Single mutations in a nanobody directed at a thioredoxin-like protein

The target is a thioredoxin-like fold domain-containing protein from Gammaproteobacteria incertae sedis.

Target sequence: MTPAQNLQADAANARAQGLPILLVFSAAHCPFCDLLDEEILKPMMISGDYTDKVILRNVDLDEYDTITDFEGRKSDPASLAQQYDINMTPTMLLLDPRGRELVKRIRGIGGAIEYFGADLDIEIDKARKKLRSREAAVSPLP

Starting nanobody, numbered sequentially along the chain: QVQLQESGGGLVQAGGSLRLSCAASGSSFSLEGAGWYRQAPGKQREFVAISRGRSTKYAGSVKGRFTISRDNAKNTVYLQMNSLEPEDTAVYYCNVRIGNFFYWGQGTQVTVSA

Co-folded model of the target and the binder:
């Protein structure tokens, strides 16, 4: 998974392409985090099928490196998690370019792993639709 | 079910020392990791120290003065703060990992007078 380093820059990229950001909160020695990455997220990235659907970034809660937040301020993994009230891993957020949640967050891996990839794909599509709806409401054309 | 009890804060003169404690209680568990963060008035919460496994890391501003340690048998994490400076004045929060869950303490005030 691509580590989050500068969410403000990621937001600018997301805004330019009209894409949601999938922000994944993970930790080391987290079996469900490993399962999610190996079985779902890594195949998504390798396939290329999601390059025009979502920007994927990872926040490792066992790390402490600086992350620039959506407002351009200096943050770090635990502080960012506190901002979003993240208290377990894995937790996934689908965010607009302002860092606001587009759909209900996903905590853990519900059910069998073989169905989770399809469920995640559905949530990405919902987030993309919600993002387009927000853009239409803010800047309607005559 | 997990509860965190922070202690050891207070008022201290510059150059002094304090030891913060954060004890996790509840059902049977072990700490996977722990850290200390602080928030000064009007500022964002910032990283201070983290302990995971045998690895420890510190913010540059506290390296050499602060020491994080853990007692896994007691599910307690400590922060030994030496050579305190007025700039260390903040509310200090512990953060602990148990399994796949992360918990924050309520914070303890540390005030360093000139």
């Amino acid at each position: 998974m691509t580590p989050a380093q500068n969410l403000q820059a990621d937001a600018a990229n997301a805004r330019a392409q009209g894409l949601p950001i999938l922000l994944v909160f993970s930790a080391a020695h987290c079996p469900f985090c490993d399962l999610l990455d190996e079985e779902i997220l890594k195949p998504m990235m390798i396939s290329g099928d999601y390059t025009d659907k979502v920007i994927l970034r990872n926040v490792d809660l066992d790390e402490y490196d600086t992350i620039t937040d959506f407002e351009g301020r200096k943050s770090d993994p635990a502080s960012l998690a506190q901002q979003y009230d993240i208290n377990m891993t894995p937790t996934m957020l689908l965010l607009d370019p302002r860092g606001r949640e587009l759909v209900k967050r996903i905590r853990g891996i519900g059910g069998a792993i073989e169905y989770f990839g399809a469920d995640l794909d559905i949530e990405i599509d919902k987030a993309r639709k919600k993002l387009r709806s927000r853009e239409a409401a803010v800047s309607p054309l005559p | 079910q997990v509860q965190l009890q922070e202690s050891g804060g207070g008022l201290v003169q510059a150059g002094g020392s304090l030891r913060l404690s954060c004890a996790a209680s509840g059902s049977s568990f072990s700490l996977e990791g722990a850290g200390w963060y602080r928030q000064a008035p009007g500022k964002q919460r910032e990283f201070v120290a983290i302990s995971r496994g045998r690895s420890t890391k510190y913010a540059g501003s506290v390296k050499g003065r602060f020491t994080i340690s853990r007692d896994n048998a007691k599910n307690t994490v400590y922060l030994q703060m030496n050579s305190l400076e007025p700039e260390d004045t903040a509310v200090y929060y512990c953060n602990v990992r148990i399994g796949n869950f992360f918990y924050w303490g309520q914070g303890t005030q540390v005030t360093v007078s000139a």

All structures and binding outcomes reported here are computed predictions, not measurements.

In round 1, mutating binder Arg52 to Asn in CDR2 renders the nanobody far less sticky toward the target in the prediction. Arg52 hydrogen-bonds to target His29 and lies against target Asp62, with which it forms a salt bridge. The variant has no reliable pose, but a short, neutral amide probably cannot replace those interactions. The starting design remains the parent.

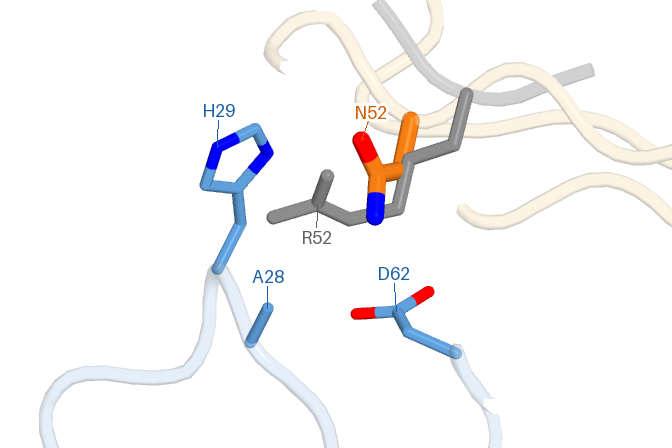
Binder Arg52 to Asn, with the old side chain in gray, the new one in orange, and target Ala28, His29 and Asp62 in blue. Only one of the repeated predictions is pictured each time, with dashes for its possible hydrogen bonds; the text counts only contacts that most of the models share.

After binder Arg97 is changed to Ile in round 2, the nanobody shows a large loss in predicted affinity. From CDR3, Arg97 hydrogen-bonds to the backbone of target Ala28 and His29 and forms a salt bridge with target Asp62, linking two target loops. Isoleucine's side chain has neither charge nor hydrogen-bond donors, which may be why the variant cannot be placed with confidence. The mutation is dropped.

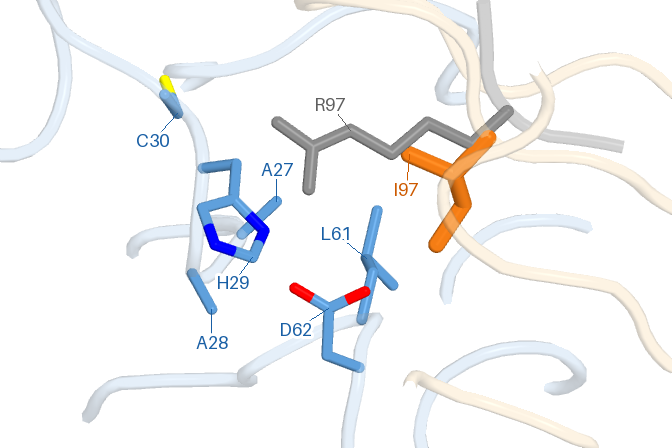
Binder Arg97 to Ile, with target Ala28, His29, Leu61 and Asp62.

In round 3, the binder's Glu32 to Leu variant is predicted to perform far better than the parent. Neither residue at this CDR1 position touches the target consistently, so direct contacts do not explain the gain. Elsewhere, binder Tyr37 now meets target Asp76, and binder Asn100 meets target Cys30. The effect may be indirect, through loop shape or the removal of a negative charge from a binder that faces acidic residues. This variant becomes the parent.

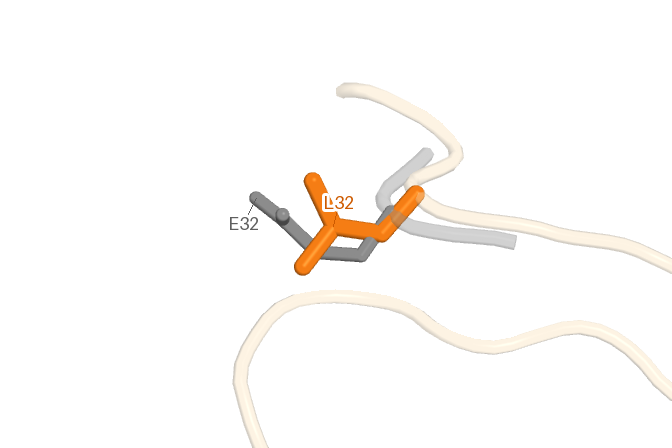
Binder Glu32 to Leu, with no target residue near enough to be drawn.

Round 4 applies Asn95 to Asp in the binder's CDR3 and yields a much looser binder in the model. Asn95 only grazes target Ala78, and the variant has no dependable pose. So small a contact hardly explains the loss, although a new negative charge may be costly at a partly enclosed site. Asn95 stays.

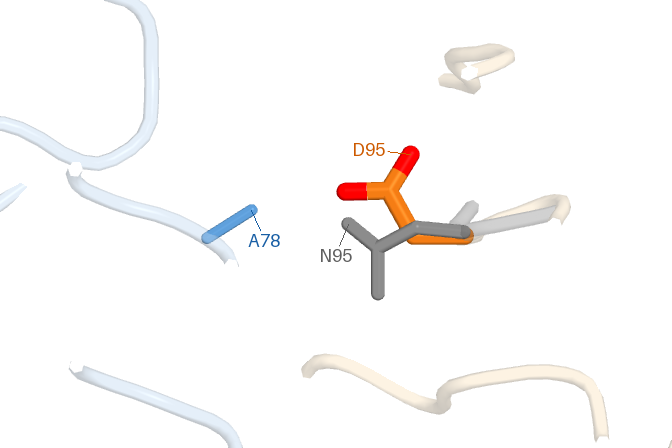
Binder Asn95 to Asp, beside target Ala78.

According to the model, binder Arg97 to His in round 5 greatly decreases binding. No trustworthy pose emerges. Histidine is shorter than arginine and mostly uncharged, so it probably cannot reach the backbone of target Ala28 and His29 while also pairing with target Asp62. The parent is unchanged.

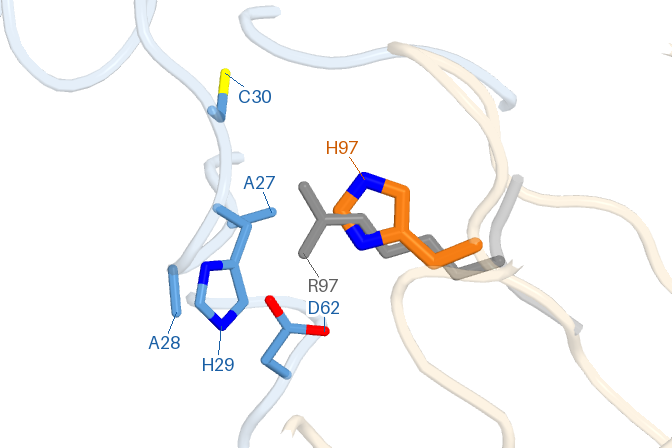
Binder Arg97 to His, with target Ala28, His29 and Asp62.

In round 6, binder Phe102 to Tyr makes the modelled nanobody far less sticky. In CDR3, Phe102 rests against target Ala27, Leu61 and Thr89, while its backbone hydrogen-bonds to that of target Asn87. Tyrosine adds only a hydroxyl, yet the variant's placement becomes uncertain. This suggests a snug, largely nonpolar site with little room for a polar tip. Phe102 is retained.

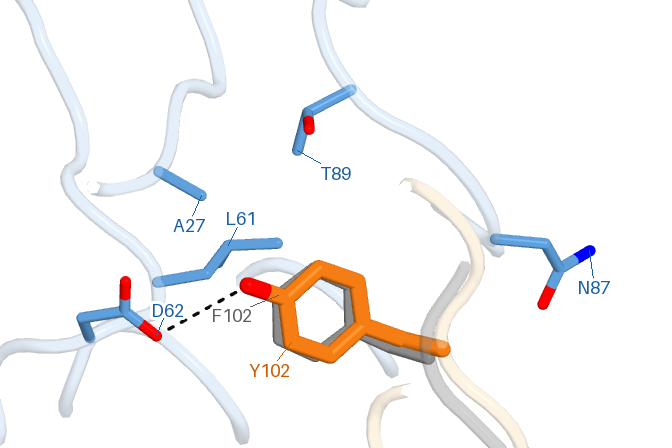
Binder Phe102 to Tyr, among target Ala27, Leu61, Asn87 and Thr89.

After Phe101 to Val in round 7, the binder shows a loss in computed affinity relative to the parent. The ring of this CDR3 residue lies against target Met88, whereas valine touches target Asn87 instead. Binder Tyr37 also loses contact with target Asp76. A broad aromatic face likely suits the flexible, nonpolar methionine better than a small branched group does. The parent keeps Phe101.

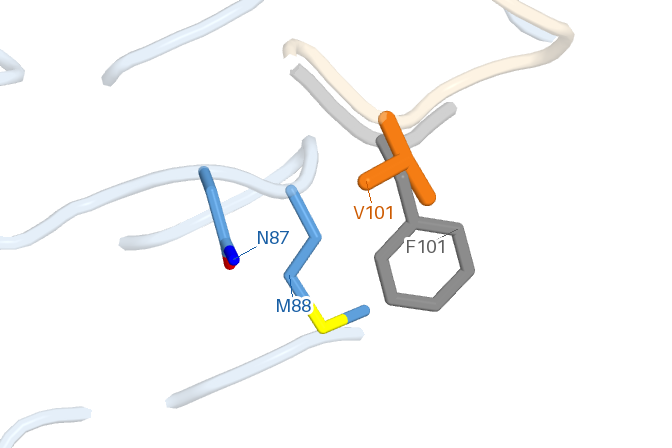
Binder Phe101 to Val, next to target Asn87 and Met88.

The binder's Arg97 to Tyr variant, in round 8, is expected to perform far worse than the parent. It has no reliable pose and is set aside. Tyrosine offers length and a hydroxyl, but no positive charge for target Asp62 and fewer donors for the target backbone. Together with isoleucine and histidine, it suggests that the site depends on arginine's combination of reach, charge and hydrogen bonding.

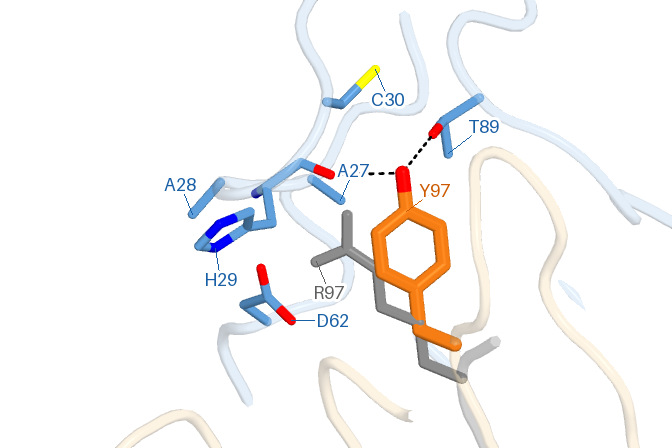
Binder Arg97 to Tyr, with target Ala28, His29, Asp62 and Thr89.

Asn100 to Ser, applied to the binder's CDR3 in round 9, yields much looser predicted binding. Both residues form a backbone-to-backbone hydrogen bond with target Thr89, but serine gives up asparagine's contact with target Cys30. The contact between binder Tyr37 and target Asp76 also disappears. Preserving the backbone bond is apparently not enough, and the longer side chain may help seat the loop. Asn100 is kept.

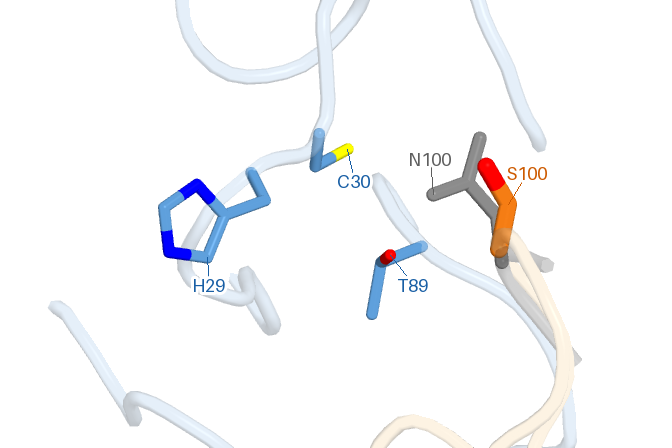
Binder Asn100 to Ser, near target His29, Cys30 and Thr89.

In round 10, the model indicates that binder Phe102 to Ile sharply decreases binding. Isoleucine keeps the backbone bond to target Asn87 and the contact with target Leu61, but leaves target Ala27 and Thr89 for Ile86, Asn87 and Met88. Binder Arg97 gains a contact with target Ala27 while losing its hydrogen bond to the target's His29 backbone. Binder Tyr37 and Asn100 also part from target Asp76 and Cys30, respectively. Hydrophobicity alone seems insufficient, perhaps because the flat ring helps position its neighbors. The mutation is discarded.

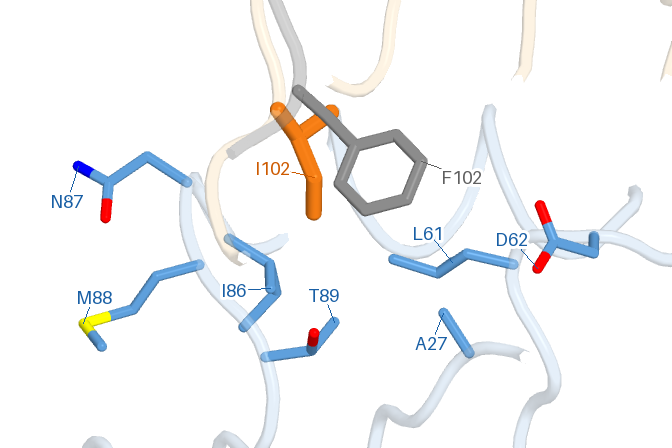
Binder Phe102 to Ile, with target Ala27, Leu61 and Ile86 through Thr89.

In round 11, binder Phe102 to Asn leaves the nanobody far less sticky in the prediction. No dependable pose is found, and a small polar amide is presumably a poor partner for target Ala27 and Leu61. The tyrosine, isoleucine and asparagine results all fit a site that favors both the shape and the nonpolar character of phenylalanine, which stays.

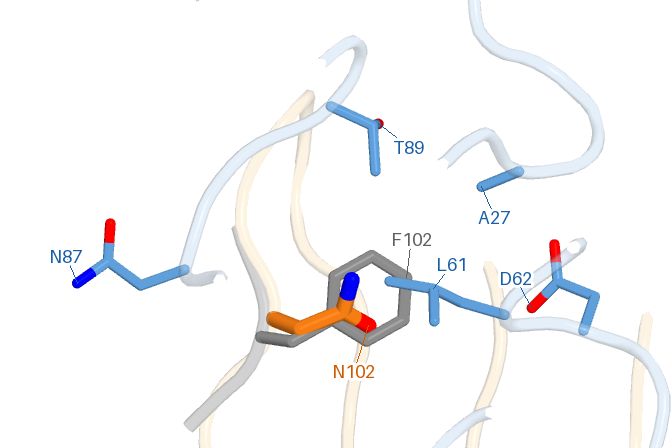
Binder Phe102 to Asn, among target Ala27, Leu61, Asn87 and Thr89.

After Gly33 to Arg in round 12, the binder shows a gain in predicted affinity over the parent. Glycine at this CDR1 position has no lasting target contact. Arginine hydrogen-bonds to the backbone of target Leu61 and lies against target Asp62, and binder Arg97 gains a packing contact with the same aspartate. A long, positive hydrogen-bond donor plausibly suits this acidic loop. Arg33 joins Leu32 in the parent.

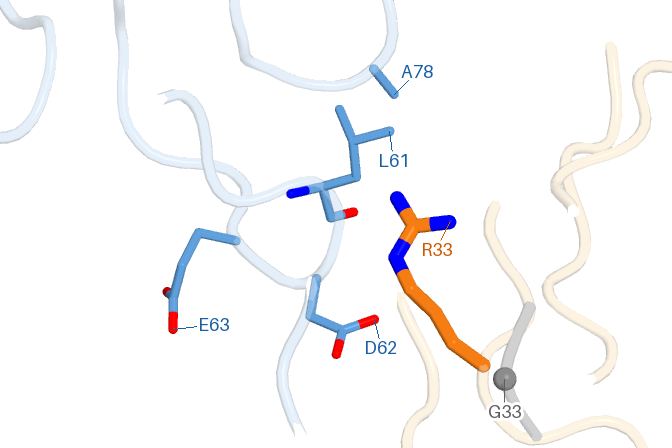
Binder Gly33 to Arg, with target Leu61, Asp62, Glu63 and Ala78.

In round 13, the binder's Asn95 to Phe variant is computed to perform worse than the parent. The ring makes fuller contact with target Ala78, binder Ile50 meets target Tyr64, and binder Arg33 gains a salt bridge with target Asp62. However, Arg33 loses its bond to the target's Leu61 backbone, and binder Phe47 loses a backbone hydrogen bond to target Asp76. The added bulk may shift the interface at a cost that the new contacts do not repay. Asn95 is retained.

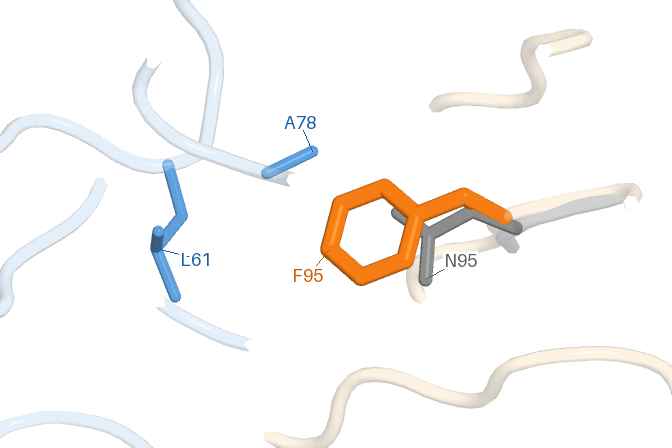
Binder Asn95 to Phe, beside target Leu61 and Ala78.

Round 14 applies binder Arg52 to Asn to the current parent and yields a looser binder in the model. Here Arg52 only rests against target Asp62, and asparagine holds no steady target contact. The penalty is milder than in round 1, possibly because binder Arg33 now also engages that loop, although the two parents differ at position 32 as well. Arg52 stays.

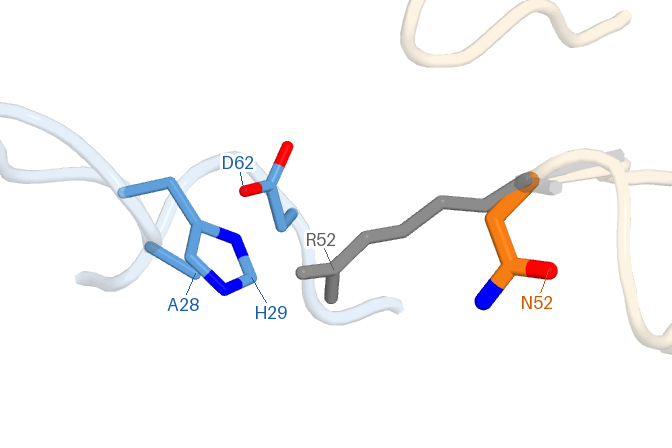
Binder Arg52 to Asn, with target Ala28, His29 and Asp62.

According to the model, binder Arg33 to Glu in round 15 greatly decreases binding. The variant cannot be placed reliably. Glutamate's side chain cannot donate arginine's hydrogen bond to the backbone of target Leu61, and its charge would likely be repelled by target Asp62 and Glu63. The parent keeps Arg33.

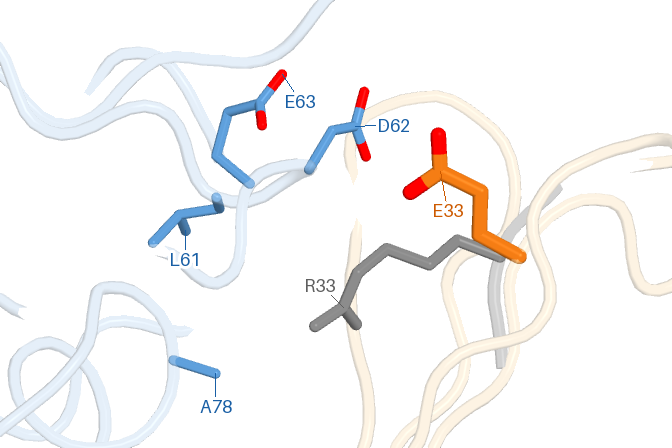
Binder Arg33 to Glu, laid onto the parent's pose, with target Leu61, Asp62, Glu63 and Ala78.

In round 16, binder Lys57 to Asn renders the nanobody stickier toward the target in the prediction. Lysine at this CDR2 position lies against target Tyr64, and asparagine keeps that contact while adding a hydrogen bond. Binder Ile50 and Arg52 also come into contact with the tyrosine, suggesting that the shorter amide lets CDR2 close around it. The mutation is carried forward.

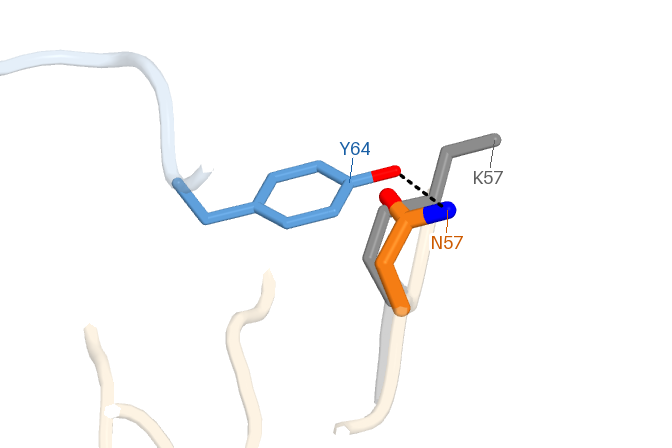
Binder Lys57 to Asn, beside target Tyr64.

The best design combines Glu32 to Leu, Gly33 to Arg and Lys57 to Asn. Its interface is modelled with confidence, and it is predicted to bind far better than the starting nanobody.

Final sequence: QVQLQESGGGLVQAGGSLRLSCAASGSSFSLLRAGWYRQAPGKQREFVAISRGRSTNYAGSVKGRFTISRDNAKNTVYLQMNSLEPEDTAVYYCNVRIGNFFYWGQGTQVTVSA

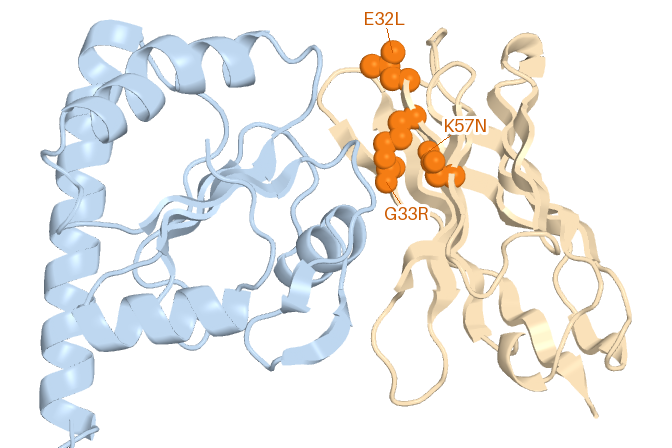
The whole final complex, with the target in pale blue, the binder in pale orange and the side chains that differ from the start as orange spheres.

Against this target, the predictions favor long, positive side chains around the acidic loop bearing target Asp62 and Glu63. Binder Arg97 ties Asp62 to the target backbone at Ala28 and His29, binder Arg33 bonds to the target's Leu61 backbone, and binder Arg52 forms a salt bridge with target Glu63 in the final design. In CDR3, they favor phenylalanine at 102 against target Ala27, Leu61 and Thr89, phenylalanine at 101 against target Met88, and asparagine at 100 beside target Cys30. They also prefer a short amide at binder position 57 for target Tyr64, and leucine over glutamate at binder position 32. The binder's framework residues Tyr37, Gln44, Arg45, Phe47 and Trp104 extend the interface, although no mutation tests them. The predictions disfavor acidic residues at binder positions 32, 33 and 95, a bulky ring at 95, smaller side chains at 52, 100 and 101, and every replacement tried for Arg97 and Phe102.